User: How can a nanobody grip a site where exposed backbone and small nonpolar patches lie among acidic side chains? The target is the arginine repressor from Planctomycetota, possibly just one domain of it.

Target sequence: MRSRRIFCAYYSSMTPSSVKTARRDAIIELLQAEPVHNHAELAALLEARGHGVNQATLSRDLRDLGVVKGPDGYTLSGAGSPTPESSGQRLTLAVRQYLSSAVQAQNQVLLRTPPGGAQPLALALDGAGHADLLGTVAGDDTILLIAADGPGATGLLAWLEGLE

Starting nanobody: QVQLVESGGGLVQAEGSLRLSCLVSGDIFDYYGIGWYRQAPGKQREFVARIYINGRIEYADSVRGRFTISKDNSKKTLYLQMGSLQPEDTAVYYCRLDYSTEYWGQGTQVTVSS

Co-folded model of the target and the binder:
Amino acid sequence: MRSRRIFCAYYSSMTPSSVKTARRDAIIELLQAEPVHNHAELAALLEARGHGVNQATLSRDLRDLGVVKGPDGYTLSGAGSPTPESSGQRLTLAVRQYLSSAVQAQNQVLLRTPPGGAQPLALALDGAGHADLLGTVAGDDTILLIAADGPGATGLLAWLEGLE
Amino acid sequence: QVQLVESGGGLVQAEGSLRLSCLVSGDIFDYYGIGWYRQAPGKQREFVARIYINGRIEYADSVRGRFTISKDNSKKTLYLQMGSLQPEDTAVYYCRLDYSTEYWGQGTQVTVSS
Repeated sequence: MRSRRIFCAYYSSMTPSSVKTARRDAIIELLQAEPVHNHAELAALLEARGHGVNQATLSRDLRDLGVVKGPDGYTLSGAGSPTPESSGQRLTLAVRQYLSSAVQAQNQVLLRTPPGGAQPLALALDGAGHADLLGTVAGDDTILLIAADGPGATGLLAWLEGLE
Repeated sequence: QVQLVESGGGLVQAEGSLRLSCLVSGDIFDYYGIGWYRQAPGKQREFVARIYINGRIEYADSVRGRFTISKDNSKKTLYLQMGSLQPEDTAVYYCRLDYSTEYWGQGTQVTVSS
């Protein structure tokens, strides 16, 4: 039952696993949105979003997420190559967080997000590597998915509906 | 690493039945659709049937009503039940994950004799 994270109704407030998940989502969003060059910079950005953590916790989060530091700062293309499972997991989180609606038009699927949600969702879509997805064009709250033909777009819509 | 292994092909007489299986490594069914394609000698690979992760099923017109696609997530296995087989169904059958076009199995040969 992917439809529920089954730390079910035992906790009416955020659990430790929910806090960890929210923090790791924030790291992903930050690294996808802007260049970040060191731990101090990332820690400051996280603290500003309410996710203050010590350096040991941050280092563990970055390792577990596969984040590496290169000449252009931190990237999510870390020590592990993307796999279908890891890419699917990242997209599932982004869909649940940002996808407001999806509708097919011919060989295209139009997605709506909250303001500011289109870029992180489009990045996760591109990284997921779906065979029918030729590319995305993202604004602030709108993403256009492009397939080669109508059946491809139908497949993309069915895919996203299955991840919600 | 994702692996796809087809099995269940063989020689069968026209109007016969055959069941193909595709074993998939990992829990990939949670994140991507999966389907069957086939390639007859001298022809391009063509779509046969697909299951999307939302449960929607599609069939090519040439097999609708004769073939049934299904999957068992606990066994990580995709199936194709083929009925009313005709010589034109002779082909190598492949399963394919909707993640990158490079994820094809090795295929299983189906030969329908008249």

Advisor: It has to cover the nonpolar surface while supplying partners for polar groups that lose their water. In the starting design, CDR1 reaches target P84, E85 and W159, CDR2 lies along the target helix around A158, and CDR3 follows the target loop from G129 to D132. Numbering is sequential along each chain, rather than by an antibody scheme. All structures and outcomes here are computed predictions, and no binding has been measured.

User: What do I53->P and R56->Y do to the nanobody?

Advisor: I53 rests against target W159, G162 and L163, while R56 grazes target T154 and A158. The calculation is indifferent to this mutant, so the starting design remains the current lead. Y56 packs against target A158, but P53 loses target G162, and binder R50 loses its salt bridge to target D132. Gains and losses may cancel.

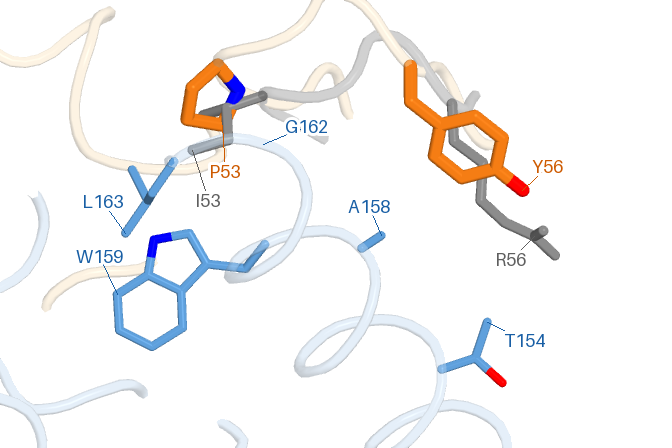
I53->P and R56->Y near target A158, W159 and L163, with old side chains gray, new ones orange and target residues blue. Dashes in these pictures mark polar contacts in a single prediction; some don't hold up in repeat predictions, and the text doesn't count them.

User: What about D30->N with Y32->H?

Advisor: D30 only brushes target L163. Y32 contacts target P84, G88 and W159 and hydrogen bonds to the target backbone at P84 and A128. The pair is strongly disfavored, and no reliable pose emerges. Histidine may be too short to span the tyrosine's contacts, though neither mutation is isolated.

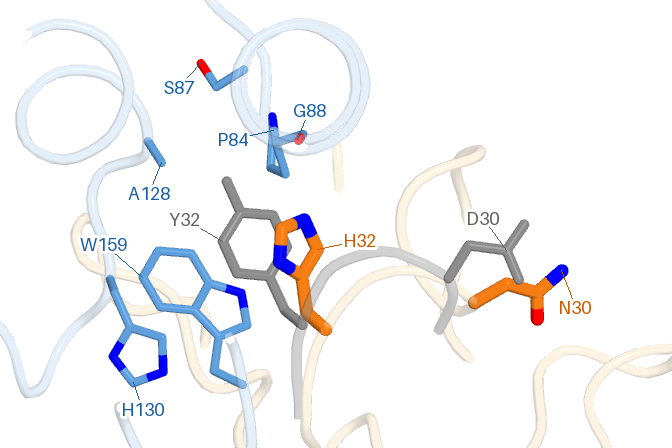
Y32->H and D30->N with target P84, A128 and W159.

User: And Y31->E with Y99->F?

Advisor: Y31 lies against target E85, G88 and Q89, its backbone bonding to target W159. Y99 covers target P84, A128 and G129. The calculation heavily disfavors this mutant and cannot place it confidently. A new carboxylate near target E85 could be responsible, as could the missing hydroxyl at binder position 99.

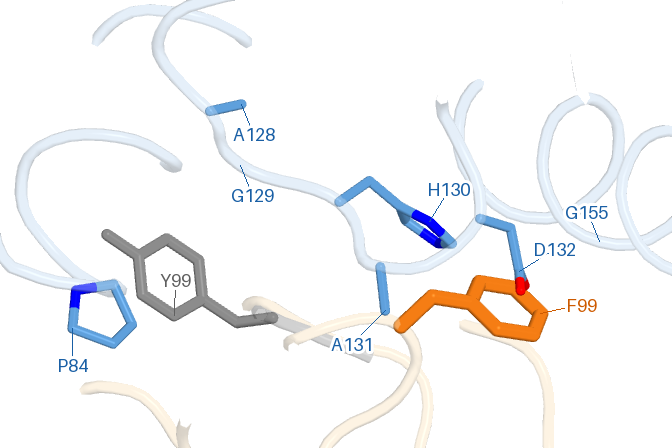
Y99->F beside target P84, A128 and G129.

User: How does D27->N fare alone?

Advisor: D27 hydrogen bonds through its backbone to target E85. In the starting design, the mutation is strongly disfavored and leaves the pose uncertain. The contacts do not explain this, since asparagine offers the same backbone.

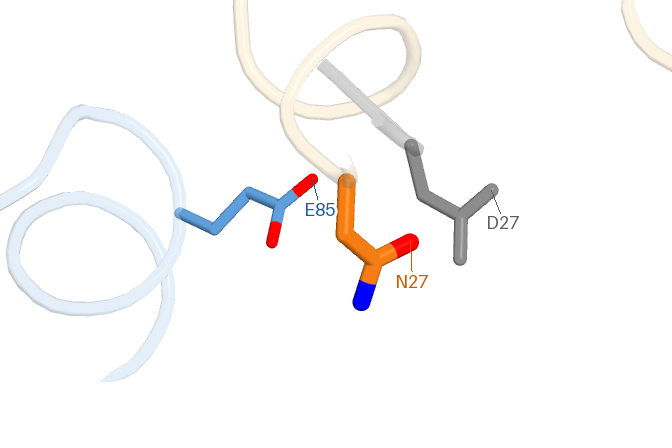
D27->N next to target E85.

User: What happens with R50->N and Y99->M?

Advisor: R50 forms a salt bridge with target D132, and Y99 sits against target P84, A128 and G129. This combination is sharply disfavored, with no dependable pose. It removes both a charge pair and an aromatic ring, and either loss might matter.

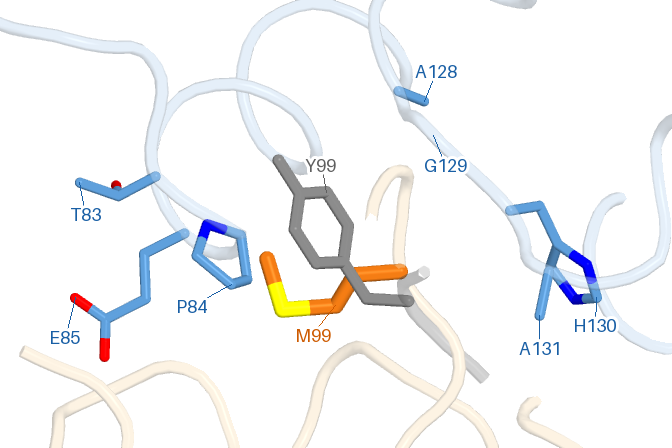
Y99->M among target P84, A128 and G129.

User: And N54->S with Y99->W?

Advisor: N54 touches target A158 and hydrogen bonds to target E161, while Y99 spans target P84, A128 and G129. The calculation strongly disfavors the mutant and settles on no clear pose. Serine may fall short of the glutamate, or tryptophan may crowd the target loop.

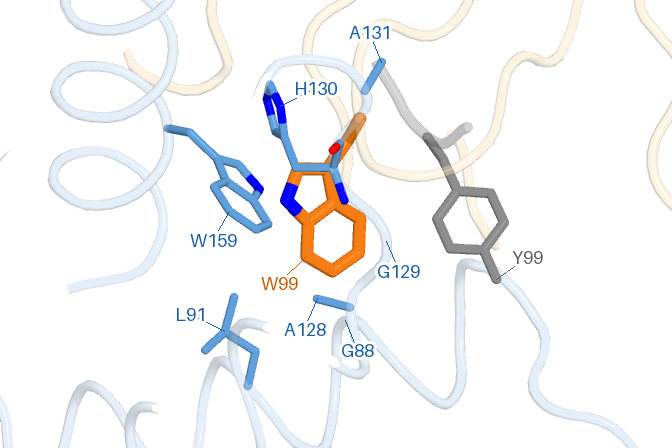
Y99->W near target A128, H130 and W159.

User: What about Y52->L with I53->L?

Advisor: Y52 lies over target G155 and A158, and I53 over target W159, G162 and L163. This pair is favored by the calculation and becomes the current lead. The leucines keep those partners, while the pose shifts and binder Y32 leaves target G88. They may fit this nonpolar helix face more comfortably, but neither can be credited separately.

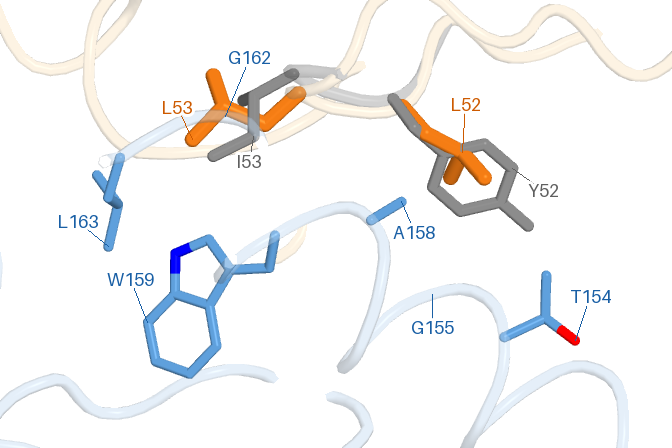
Y52->L and I53->L against target G155, A158, W159 and L163.

User: On that lead, what do Y31->S and R56->L do?

Advisor: Y31 contacts target G88 and Q89, with a backbone bond to target W159, and R56 hardly reaches target T154. The mutant is heavily disfavored and has no trustworthy pose. Losing the tyrosine's packing is a plausible cause, although R56->L may contribute.

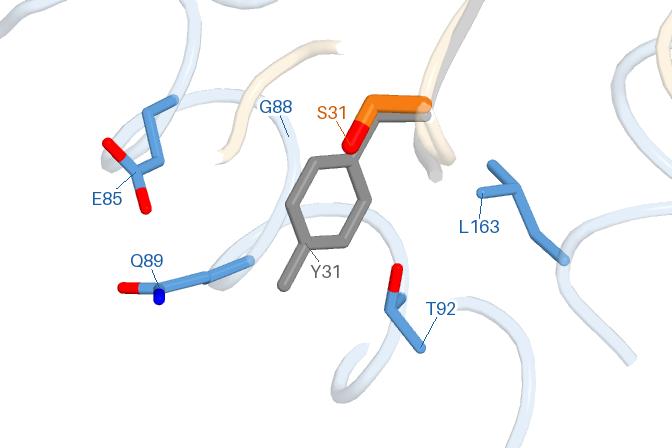
Y31->S with target E85, G88 and Q89.

User: What does N54->G do?

Advisor: N54 packs against target A158, shares a backbone hydrogen bond with it, and also bonds to target E161. The calculation disfavors glycine here. G54 merely skims target G162, the pose moves, and binder Y99 and S100 lose their contacts with target G129. This suggests that the asparagine helps position the whole nanobody.

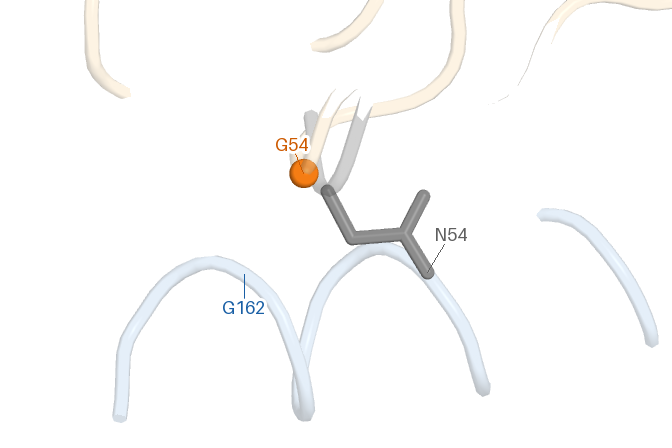
N54->G beside target G162.

User: And D27->N on the current lead?

Advisor: D27 now makes only glancing contact with target E85. Here the mutation is favored, and it joins the two leucines in the current lead. N27 still just grazes that glutamate, while binder T101 gains contact with target A131. Relief of charge repulsion is conceivable, but cannot explain the opposite result in the starting design, so the effect appears to depend on context.

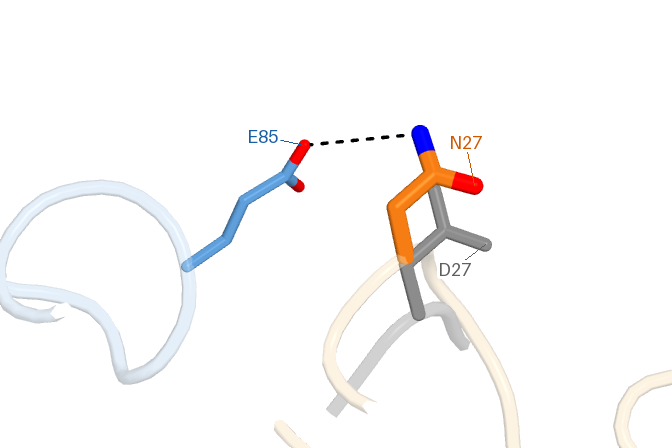
D27->N alongside target E85.

User: What comes of Y31->Q with Y103->M?

Advisor: Y31 leans on target E85, G88 and Q89 and bonds through its backbone to target W159. Y103 has no consistent target contact. The calculation favors the pair, and both mutations enter the current lead. Q31 retains only the backbone bond. Binder Y32 trades packing with target P84 for H130, binder V2 also leaves P84, and binder R50 loses its salt bridge to target D132. These changes offer no clear explanation, and either mutation could carry the gain.

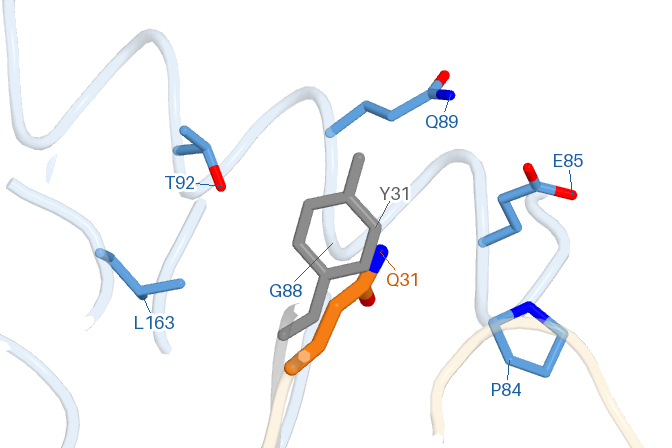
Y31->Q near target E85, G88 and Q89.

User: What about R56->E?

Advisor: R56 has only marginal contact with target T154. Reversing its charge is neither favored nor disfavored, so the current lead keeps arginine. E56 finds no lasting partner, which fits a position at the interface's edge.

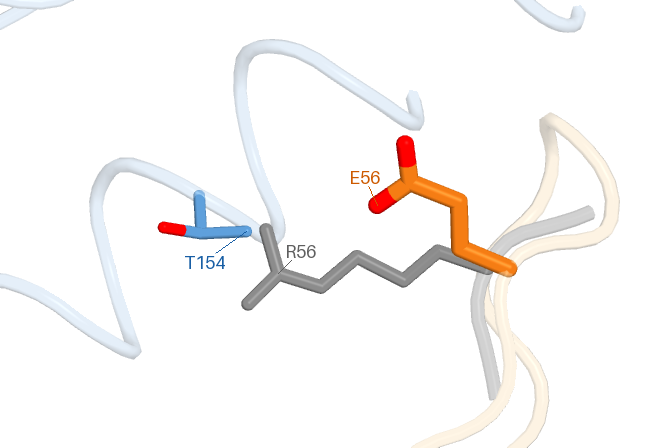
R56->E with target T154.

User: How does N54->S fare by itself?

Advisor: N54 packs against target A158 and E161, bonding to the backbone of the first and the side chain of the second. Serine is strongly disfavored by the calculation. It preserves the contacts with target A158 but loses those with E161, so the amide's reach to that glutamate probably matters.

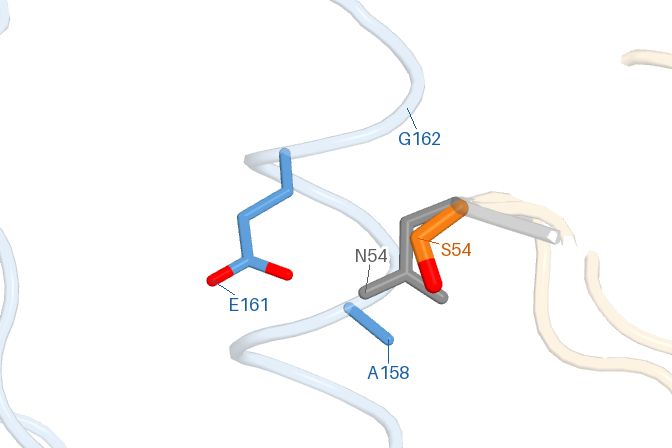
N54->S beside target A158, E161 and G162.

User: And R96->G?

Advisor: R96 makes a salt bridge with target D132 in the current lead. Its replacement is disfavored by a wide margin, leaving no credible pose. Binder D98 also sits near target D132, so the arginine may offset repulsion between the two acids. Glycine could also loosen the base of CDR3.

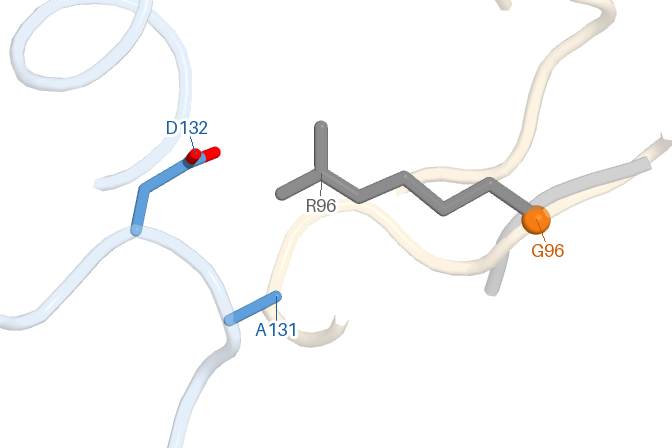
R96->G near target A131 and D132.

User: What does N54->Y do?

Advisor: N54 holds its packing and hydrogen bonds with target A158 and E161. The calculation strongly disfavors tyrosine and gives no firm placement. The ring is probably too bulky to reproduce the amide's bonding geometry against the helix.

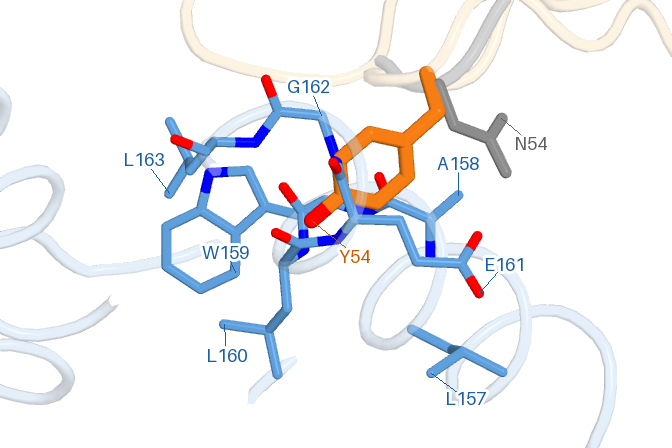
N54->Y with target A158, E161 and G162.

User: What happens with the reversal, N27->D?

Advisor: N27 now touches target E85 and hydrogen bonds to it. The calculation has no real preference, and the current lead retains asparagine. D27 brings like charges together but still packs against the glutamate and bonds to it through backbone, perhaps compensating. Asparagine's earlier advantage is not evident in this background.

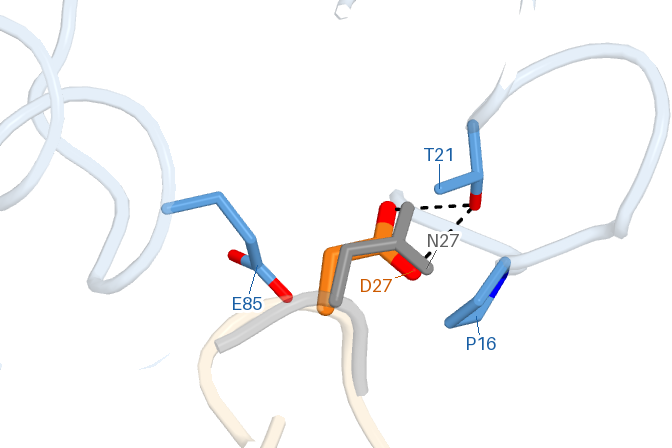
N27->D with target E85, P16 and T21.

User: And L53->F with E58->D?

Advisor: L53 nestles against target W159, G162 and L163, while E58 scarcely meets target T154. This mutant is heavily disfavored, and its pose is unresolved. Phenylalanine may overfill the nonpolar patch, but an effect of the shorter acid cannot be excluded.

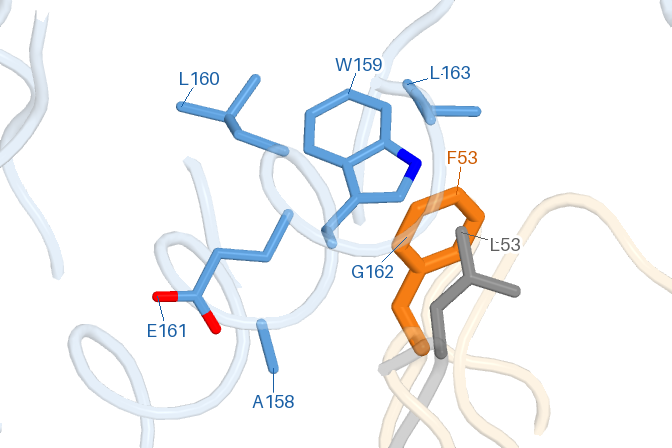
L53->F against target W159, G162 and L163.

User: What about R50->Y?

Advisor: R50 now hydrogen bonds to the backbone of target P151. Tyrosine is strongly disfavored by the calculation, with no convincing pose. A rigid ring probably cannot stand in for arginine's long, flexible donor, and positive charge may also suit this acidic site.

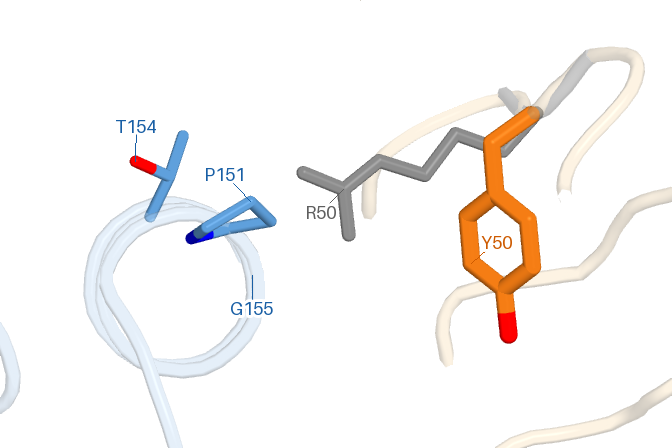
R50->Y near target P151, T154 and G155.

User: Which design comes out best overall?

Advisor: It carries D27->N, Y31->Q, Y52->L, I53->L and Y103->M. The calculation strongly favors it over the start and predicts its interface with confidence.

Its sequence is: QVQLVESGGGLVQAEGSLRLSCLVSGNIFDQYGIGWYRQAPGKQREFVARILLNGRIEYADSVRGRFTISKDNSKKTLYLQMGSLQPEDTAVYYCRLDYSTEMWGQGTQVTVSS

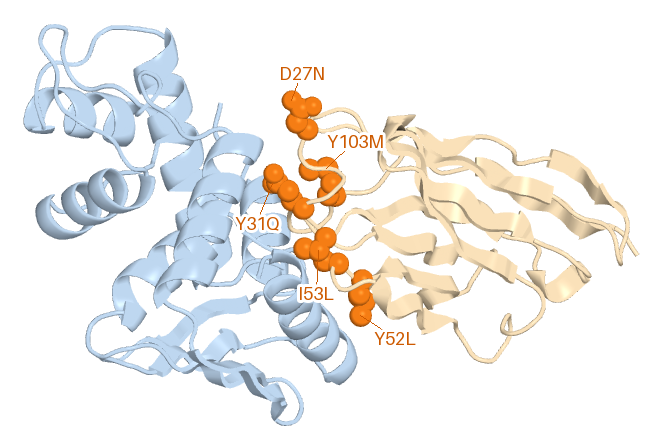
The whole final complex, with the target pale blue, the binder pale orange and side chains that differ from the start as orange spheres.

User: So what does this target want from a binder?

Advisor: Along the target helix, the predictions favor medium-sized aliphatic side chains, with binder L52 on target A158 and binder L53 on target W159, G162 and L163. Beside them they favor N54, whose amide reaches target E161. Glycine, serine and tyrosine all fare worse there.

They also favor two binder arginines, R50 for the target backbone at P151 and R96 for target D132. Binder Y32 supplies a ring against target H130 and W159 and hydrogen bonds to the target backbone, while binder Y99 covers target P84. Both tyrosines look worth keeping, although they are only replaced in double mutants. Binder I28 packs against target P84 and E85, and binder D98 pairs backbones with target A131, but neither is varied.

Binder position 56 appears tolerant, position 27 depends on context, and position 31 can keep its backbone bond without a ring. The predictions argue against removing R50 or R96, resizing N54 and, less certainly, putting an aromatic side chain at binder position 53.